User: The target is a YwqK family toxin-antitoxin system antitoxin from Bacteroidota, possibly just one domain of it.

Target sequence: MKIGAYIALVLLCGSLGAEGQAMNSPVPKRTDDINKTDSRGLKNGMWLNKQSSRMGEDGFSEFGTYDHGNKTGLWYKLNGEGELLAIETFRNNILDGEVKYYDKGKLTCVGYYRGLNPAHDFDTVRVIDPTDEKEVTRIIPTDKGTMRHGMWRFYDPENGRLVREEDYQVDEMIYHKDYDYSKEDSVYYQKRNAGMPHNKGRAYQPPLSKQVSYIKGS

Starting binder: SLEEELEEIVEKLPSMSLDELKDLLYELYQFYRENIPDSPDASEEERQMTIKVMLIIFEKIVEKKQ

In silico complex, binder last:
Amino acid sequence: MKIGAYIALVLLCGSLGAEGQAMNSPVPKRTDDINKTDSRGLKNGMWLNKQSSRMGEDGFSEFGTYDHGNKTGLWYKLNGEGELLAIETFRNNILDGEVKYYDKGKLTCVGYYRGLNPAHDFDTVRVIDPTDEKEVTRIIPTDKGTMRHGMWRFYDPENGRLVREEDYQVDEMIYHKDYDYSKEDSVYYQKRNAGMPHNKGRAYQPPLSKQVSYIKGS
Amino acid sequence: SLEEELEEIVEKLPSMSLDELKDLLYELYQFYRENIPDSPDASEEERQMTIKVMLIIFEKIVEKKQ
Repeated sequence: MKIGAYIALVLLCGSLGAEGQAMNSPVPKRTDDINKTDSRGLKNGMWLNKQSSRMGEDGFSEFGTYDHGNKTGLWYKLNGEGELLAIETFRNNILDGEVKYYDKGKLTCVGYYRGLNPAHDFDTVRVIDPTDEKEVTRIIPTDKGTMRHGMWRFYDPENGRLVREEDYQVDEMIYHKDYDYSKEDSVYYQKRNAGMPHNKGRAYQPPLSKQVSYIKGS
Repeated sequence: SLEEELEEIVEKLPSMSLDELKDLLYELYQFYRENIPDSPDASEEERQMTIKVMLIIFEKIVEKKQ
């Protein structure tokens, strides 16, 4: 169903909500109110947060769901003009799952984060050993919080073309490909890639294969 | 067109009660979760239209609560 047709139907006929939807759904049925706190004063349910422009940083609005103080599920960030900036997936206040980043509403990046479970000192992650392409299990300290893990794709916001792919395992880039365009286009995408949120504040890290032992084939 | 649909929705929001706005927000949030992020039929324009409409409704609810 097209979103426009659904919206028109809801406005014309009122709510068509699935009464009697299975109670095993993790999503709340209906919110009585937004921007509420629970009995302990923690944010809970649907929330709109607004950050004013300050100290050289542009303002933004964001909304999504809290589970007793922790961001969960999809969170949407928009600038002051209402243009999309980000869609981020959270679990227990930690980036975990797909992320999308935009430049003034134009898609520029789709990537993935793997959130580490802070309830334990270590978490386990399945990776592909680069020498024999077999799946192995890594044990990772949870104090990193989250890490790039999976495919990251970058797009030109002007024309929607795929311009670069990166594949990460535990914050280690194991594959990349740049798609050739003009020299001017290539320089432009390199500068934008360096400025992307997933690259900010992240200095070069040595490949994890030098920091950990793998079961090697051959 | 998407622009015409958005204008029609926004035009109706001031006449909607607080409960109607909350119901609409809930329905759009559920619809988006279930259909738009992974749907091969959903365009990037439709995703952004839905998100923008949700923000507008959210802001209207906050306004009416003040």

Advisor: All structures and outcomes here are predictions, with no measured affinities behind them.

User: The first trial puts leucine in place of the binder's Lys22, isoleucine in place of Leu25 and leucine in place of Phe58. On the target, Lys22 forms a salt bridge with Asp33, Leu25 touches Met46, and Phe58 lies against Ile34, Met46, Trp47, Leu48 and Phe63. What happens?

Advisor: The design ranks better and becomes the reference. Leu22 meets target Asp33 without the salt bridge, Ile25 only grazes Met46, and Leu58 keeps all its partners except Trp47. Leucine may fit that hydrophobic patch more comfortably, but the three mutations share the credit.

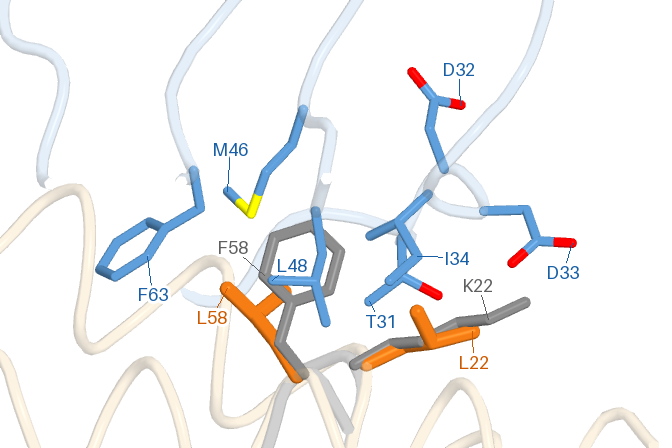
Leucines in place of binder Phe58 and Lys22, near target Asp33, Ile34, Met46, Leu48 and Phe63, with old side chains gray, new ones orange and target residues blue. Here and below, any dashes link polar atoms that lie close in one sampled model; some don't hold up in repeat predictions, and the text doesn't count them.

User: What about serine in place of Leu58, on that patch, and alanine in place of Lys65, which pairs with target Asp33 and hydrogen-bonds to Ile34's backbone?

Advisor: This ranks far worse, and no reliable binding pose emerges. Losing both a hydrophobic anchor and a charge pair could explain it.

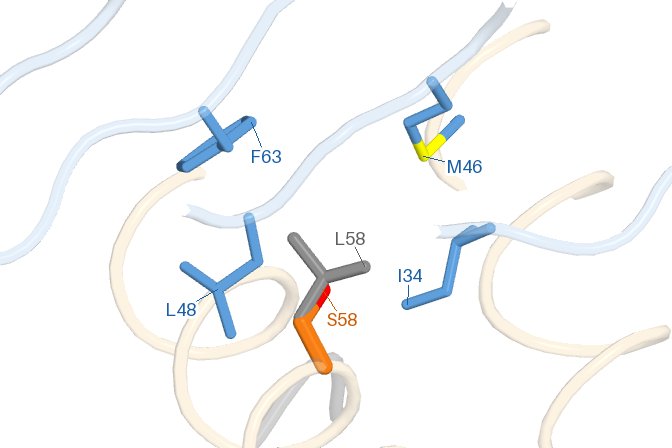
Serine in place of binder Leu58, with target Ile34, Met46, Leu48 and Phe63.

User: And alanine in place of the same Leu58, with aspartate in place of Glu59, which forms a salt bridge with target Lys50?

Advisor: The pair is predicted to be very harmful. Asp59 keeps the bridge, but Ala58 reaches only target Leu48 and Phe63, losing Ile34 and Met46. A methyl group is probably too small for the patch.

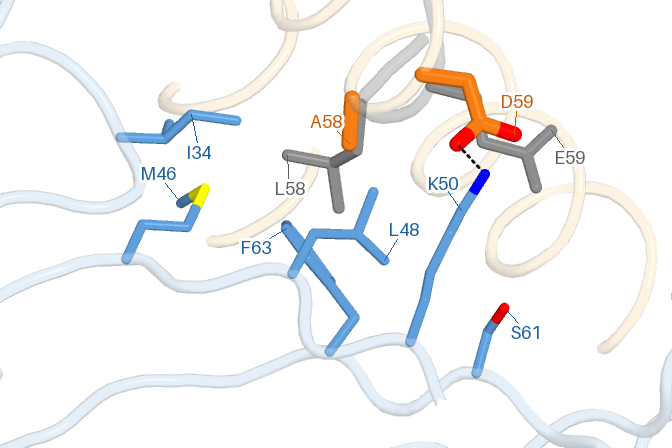
Alanine in place of binder Leu58 and aspartate in place of Glu59, with target Ile34, Met46, Leu48, Lys50 and Phe63.

User: Suppose serine in place of Leu58 comes with valine in place of Ile9 and glutamate in place of Leu28. Ile9 touches target Ile7 and Leu11, while Leu28 touches Ile3 and Ile7.

Advisor: That ranks far lower, and the binder shifts. Ser58 retains only target Leu48, Val9 brushes Ile7, and Glu28 has no stable partner. Hydrophobic packing thins both on the patch and along the target's N-terminal helix, and either loss could matter.

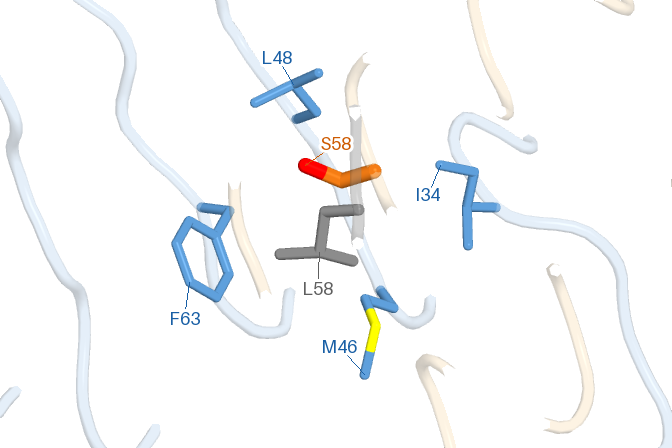
Serine in place of binder Leu58, beside target Ile34, Met46, Leu48 and Phe63.

User: How does tryptophan in place of Leu58 fare on the patch, alongside serine in place of Glu5, which skims target Gly4?

Advisor: It falls far below the reference. Ser5 has no lasting contact, while Trp58 keeps the whole patch and adds target Trp47. The pose moves, though, so the bulky ring may fit only by displacing the binder.

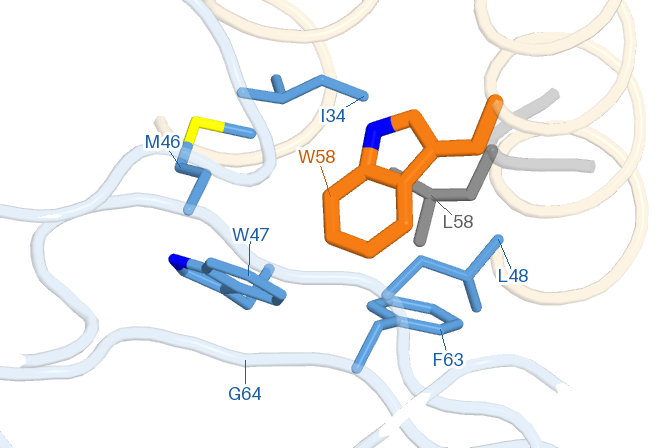
Tryptophan in place of binder Leu58, with target Ile34, Met46, Trp47, Leu48 and Phe63.

User: Next is phenylalanine in place of Tyr26 and tyrosine in place of Pro37. Tyr26 touches target Asp32 and Met46 and hydrogen-bonds to Asp33's backbone. Pro37, in a loop, has no steady partner.

Advisor: Together they are predicted to be helpful, and this becomes the reference. Phe26 rests against target Ile34 and Met46, while Tyr37 lies on Leu74 and hydrogen-bonds to Glu98. The gain may come from a ring in more nonpolar surroundings, a loop that now reaches the target, or both.

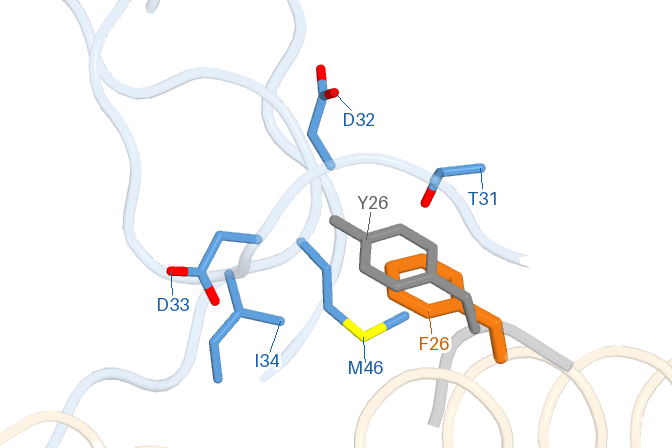
Phenylalanine in place of binder Tyr26, with target Asp32, Asp33, Ile34 and Met46.

User: What of valine in place of Leu24, which touches target Val10, and histidine in place of Arg33, which touches target Leu74?

Advisor: The ranking barely moves, so the reference stays. Val24 meets target Ile7 and Leu11, and His33 hydrogen-bonds to Tyr76, which binder Tyr29 lets go. These exchanges plausibly cancel out.

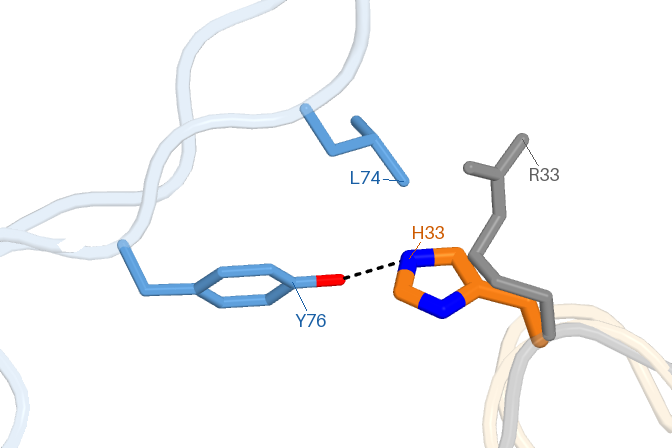
Histidine in place of binder Arg33, with target Leu74 and Tyr76.

User: Now take tryptophan in place of Ile9, methionine in place of Phe26 and methionine in place of Ile51. On the target, Ile9 touches Ile7, Phe26 touches Ile34 and Met46, and Ile51 sits among Phe63, Tyr76, Leu78 and Leu84.

Advisor: The combination ranks much worse. Trp9 moves to target Leu11 and Met26 to Pro28, while Met51 gains Ile87 but loses Phe63 and Leu78. Flexible methionines may fill these sites less well than a ring and a branched side chain, though Trp9 could also contribute.

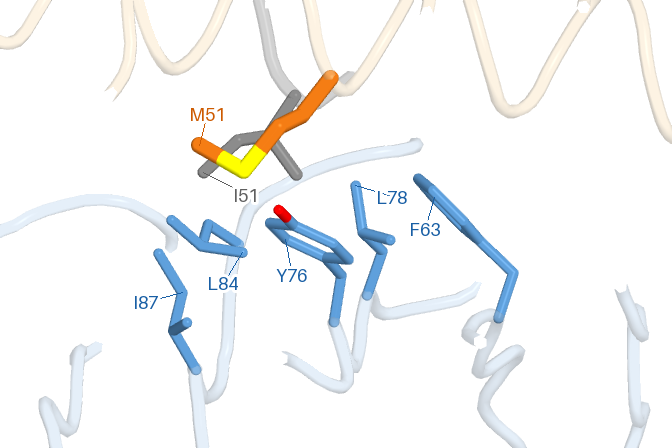
Methionine in place of binder Ile51, with target Phe63, Tyr76, Leu78, Leu84 and Ile87.

User: How about methionine in place of Leu28, which lies on target Ile3 and Ile7, and isoleucine in place of Arg33, next to target Leu74?

Advisor: These are predicted to be harmless, with no gain. Met28 keeps target Ile7, and Ile33 lightly brushes Leu74 and Tyr76. Staying hydrophobic may suffice at binder position 28, and the charge at 33 seems dispensable.

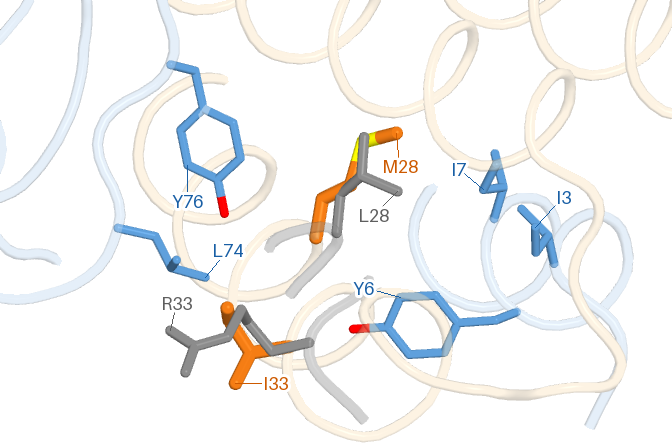
Isoleucine in place of binder Arg33 and methionine in place of Leu28, with target Ile3, Ile7, Leu74 and Tyr76.

User: Consider serine in place of Glu5, now hydrogen-bonded to target Gly4's backbone, and valine in place of Tyr29, which touches target Met46 and hydrogen-bonds to Tyr76.

Advisor: It ranks about level with the reference. Ser5 bonds to the backbone of target Gly4 and Ala5, and Val29 keeps only Met46. Serine's tolerance here suggests that Trp58 is the problem in their earlier pairing, although the reference has since changed.

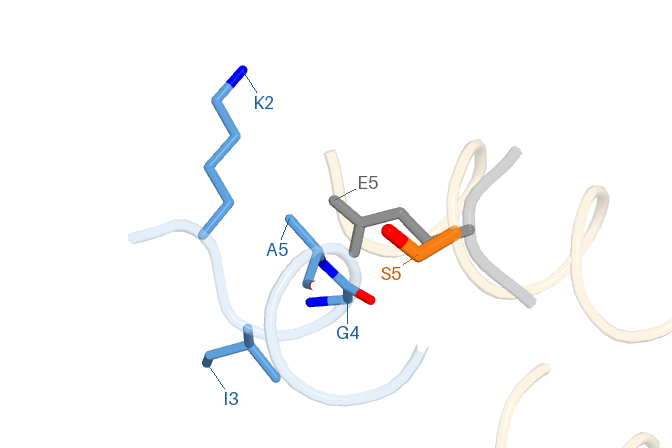
Serine in place of binder Glu5, with target Ile3, Gly4 and Ala5.

User: What comes of tryptophan in place of Leu22, valine in place of Arg33 and methionine in place of Glu44? On the target, Leu22 touches Arg30 and Asp33, Arg33 of the binder touches Leu74, and Glu44 hydrogen-bonds to Tyr102.

Advisor: The set is predicted to be strongly harmful, and the binder is repositioned. Trp22 meets target Ile34, Val33 loses steady contact, and Met44 touches Leu107. Since binder position 33 accepts other replacements, tryptophan's bulk is a plausible cause, but it is not isolated.

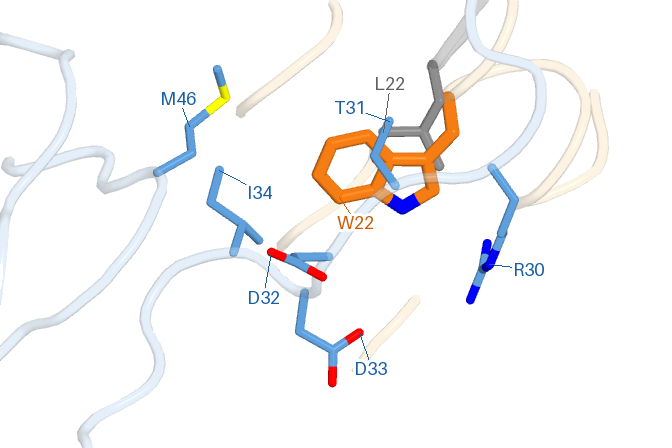
Tryptophan in place of binder Leu22, with target Arg30, Asp33 and Ile34.

User: Then there is tyrosine in place of Phe26, aspartate in place of Tyr29 and serine in place of Gln48. On the target, Phe26 contacts Ile34 and Met46, Tyr29 contacts Met46 and Tyr76, and Gln48 contacts Leu84, Tyr102 and Gly105.

Advisor: The ranking is essentially unchanged. Tyr26 keeps target Met46 and bonds to Asp32's backbone, Asp29 keeps only Met46, and Ser48 only Leu84. Binder Glu44 gains a salt bridge to target Lys100, perhaps offsetting the losses. Either ring seems acceptable at 26, hinting that Tyr37 matters in the earlier gain.

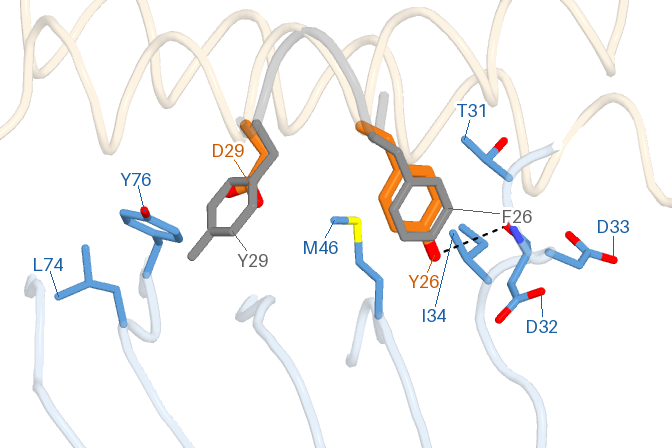
Tyrosine in place of binder Phe26 and aspartate in place of Tyr29, with target Asp32, Ile34, Met46 and Tyr76.

User: And glutamine in place of Glu5, alanine in place of Glu44 and methionine in place of Lys65? The old residues bond to target Gly4, Tyr102, and Asp33 plus Ile34, respectively.

Advisor: They come out harmless in the prediction, though no better. Gln5 keeps its backbone bond, Ala44 loses contact, and Met65 simply rests on target Ile34. The lost polar links appear optional, which points to Ser58 in the earlier trial with Ala65.

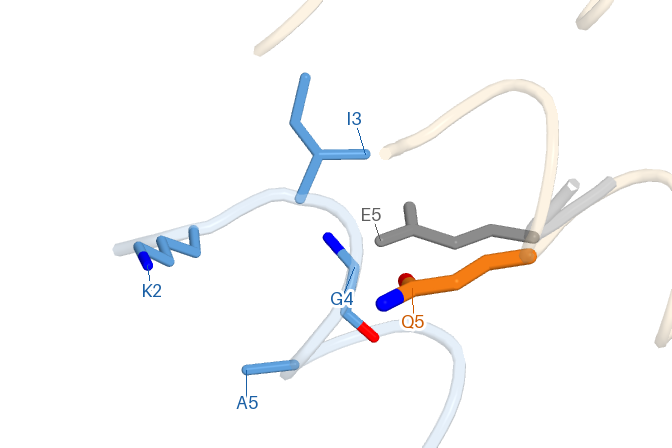
Glutamine in place of binder Glu5, with target Ile3, Gly4 and Ala5.

User: What about histidine in place of Leu2, arginine in place of Glu5 and aspartate in place of Glu59? Their current target partners are Ile3, Gly4 and Lys50, in that order.

Advisor: The design ranks neither higher nor lower, despite a shifted pose. His2 loses contact, Arg5 reaches target Val10 and Cys13, and Asp59 keeps its salt bridge. The binder's N-terminal end looks adaptable, and aspartate's tolerance implicates Ala58 in their earlier pairing.

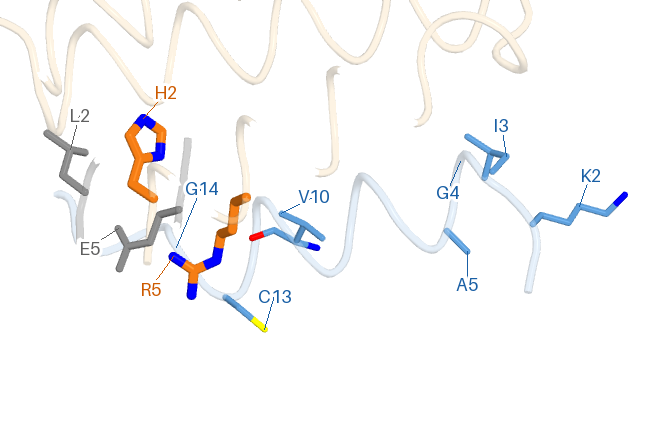
Arginine in place of binder Glu5 and histidine in place of Leu2, with target Ile3, Gly4, Val10 and Cys13.

User: How do serine in place of Glu27, which touches target Val10, and phenylalanine in place of Tyr32, which touches target Tyr76, compare?

Advisor: They rank about the same as the reference. Ser27 grazes target Tyr6 and Val10, and Phe32 stays against Tyr76, so the ring probably matters more than its hydroxyl.

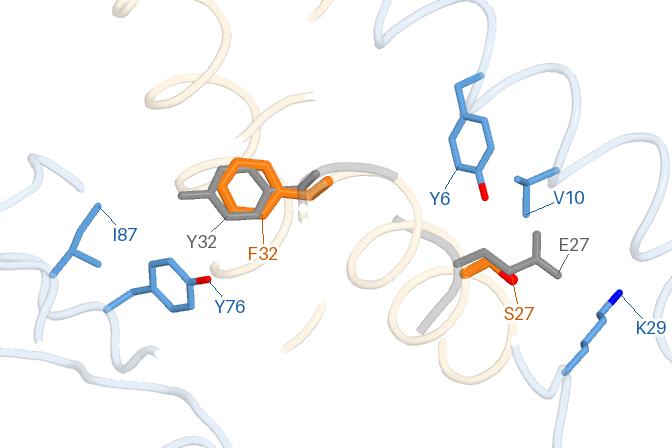
Serine in place of binder Glu27 and phenylalanine in place of Tyr32, with target Tyr6, Val10 and Tyr76.

User: Which design is best overall?

Advisor: The one carrying Leu22, Ile25, Phe26, Tyr37 and Leu58 ranks far better than the start and has a confidently predicted interface.

Its sequence: SLEEELEEIVEKLPSMSLDELLDLIFELYQFYRENIYDSPDASEEERQMTIKVMLIILEKIVEKKQ

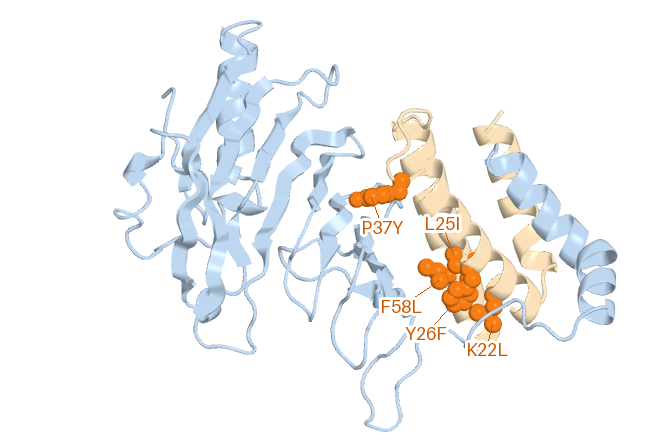
The final complex, with the target pale blue, the binder pale orange and side chains that differ from the start as orange spheres.

User: So what does this target want from a binder?

Advisor: The predictions favor a hydrophobic core, most clearly leucine at binder position 58 against target Ile34, Met46, Leu48 and Phe63. They also favor an aromatic ring at 26 near target Met46, isoleucine at 51 among target Phe63, Tyr76, Leu78 and Leu84, and a nonpolar residue at 28 against target Ile7. Tyrosine at 37 extends the interface to target Leu74 and Glu98. Binder positions 5, 29, 33, 44 and 65 accept varied chemistry.

The predictions disfavor serine, alanine or tryptophan at binder position 58 and, less certainly, tryptophan at 9 or 22, glutamate at 28 and methionine at 26 or 51. Since every trial combines mutations, these preferences remain inferences.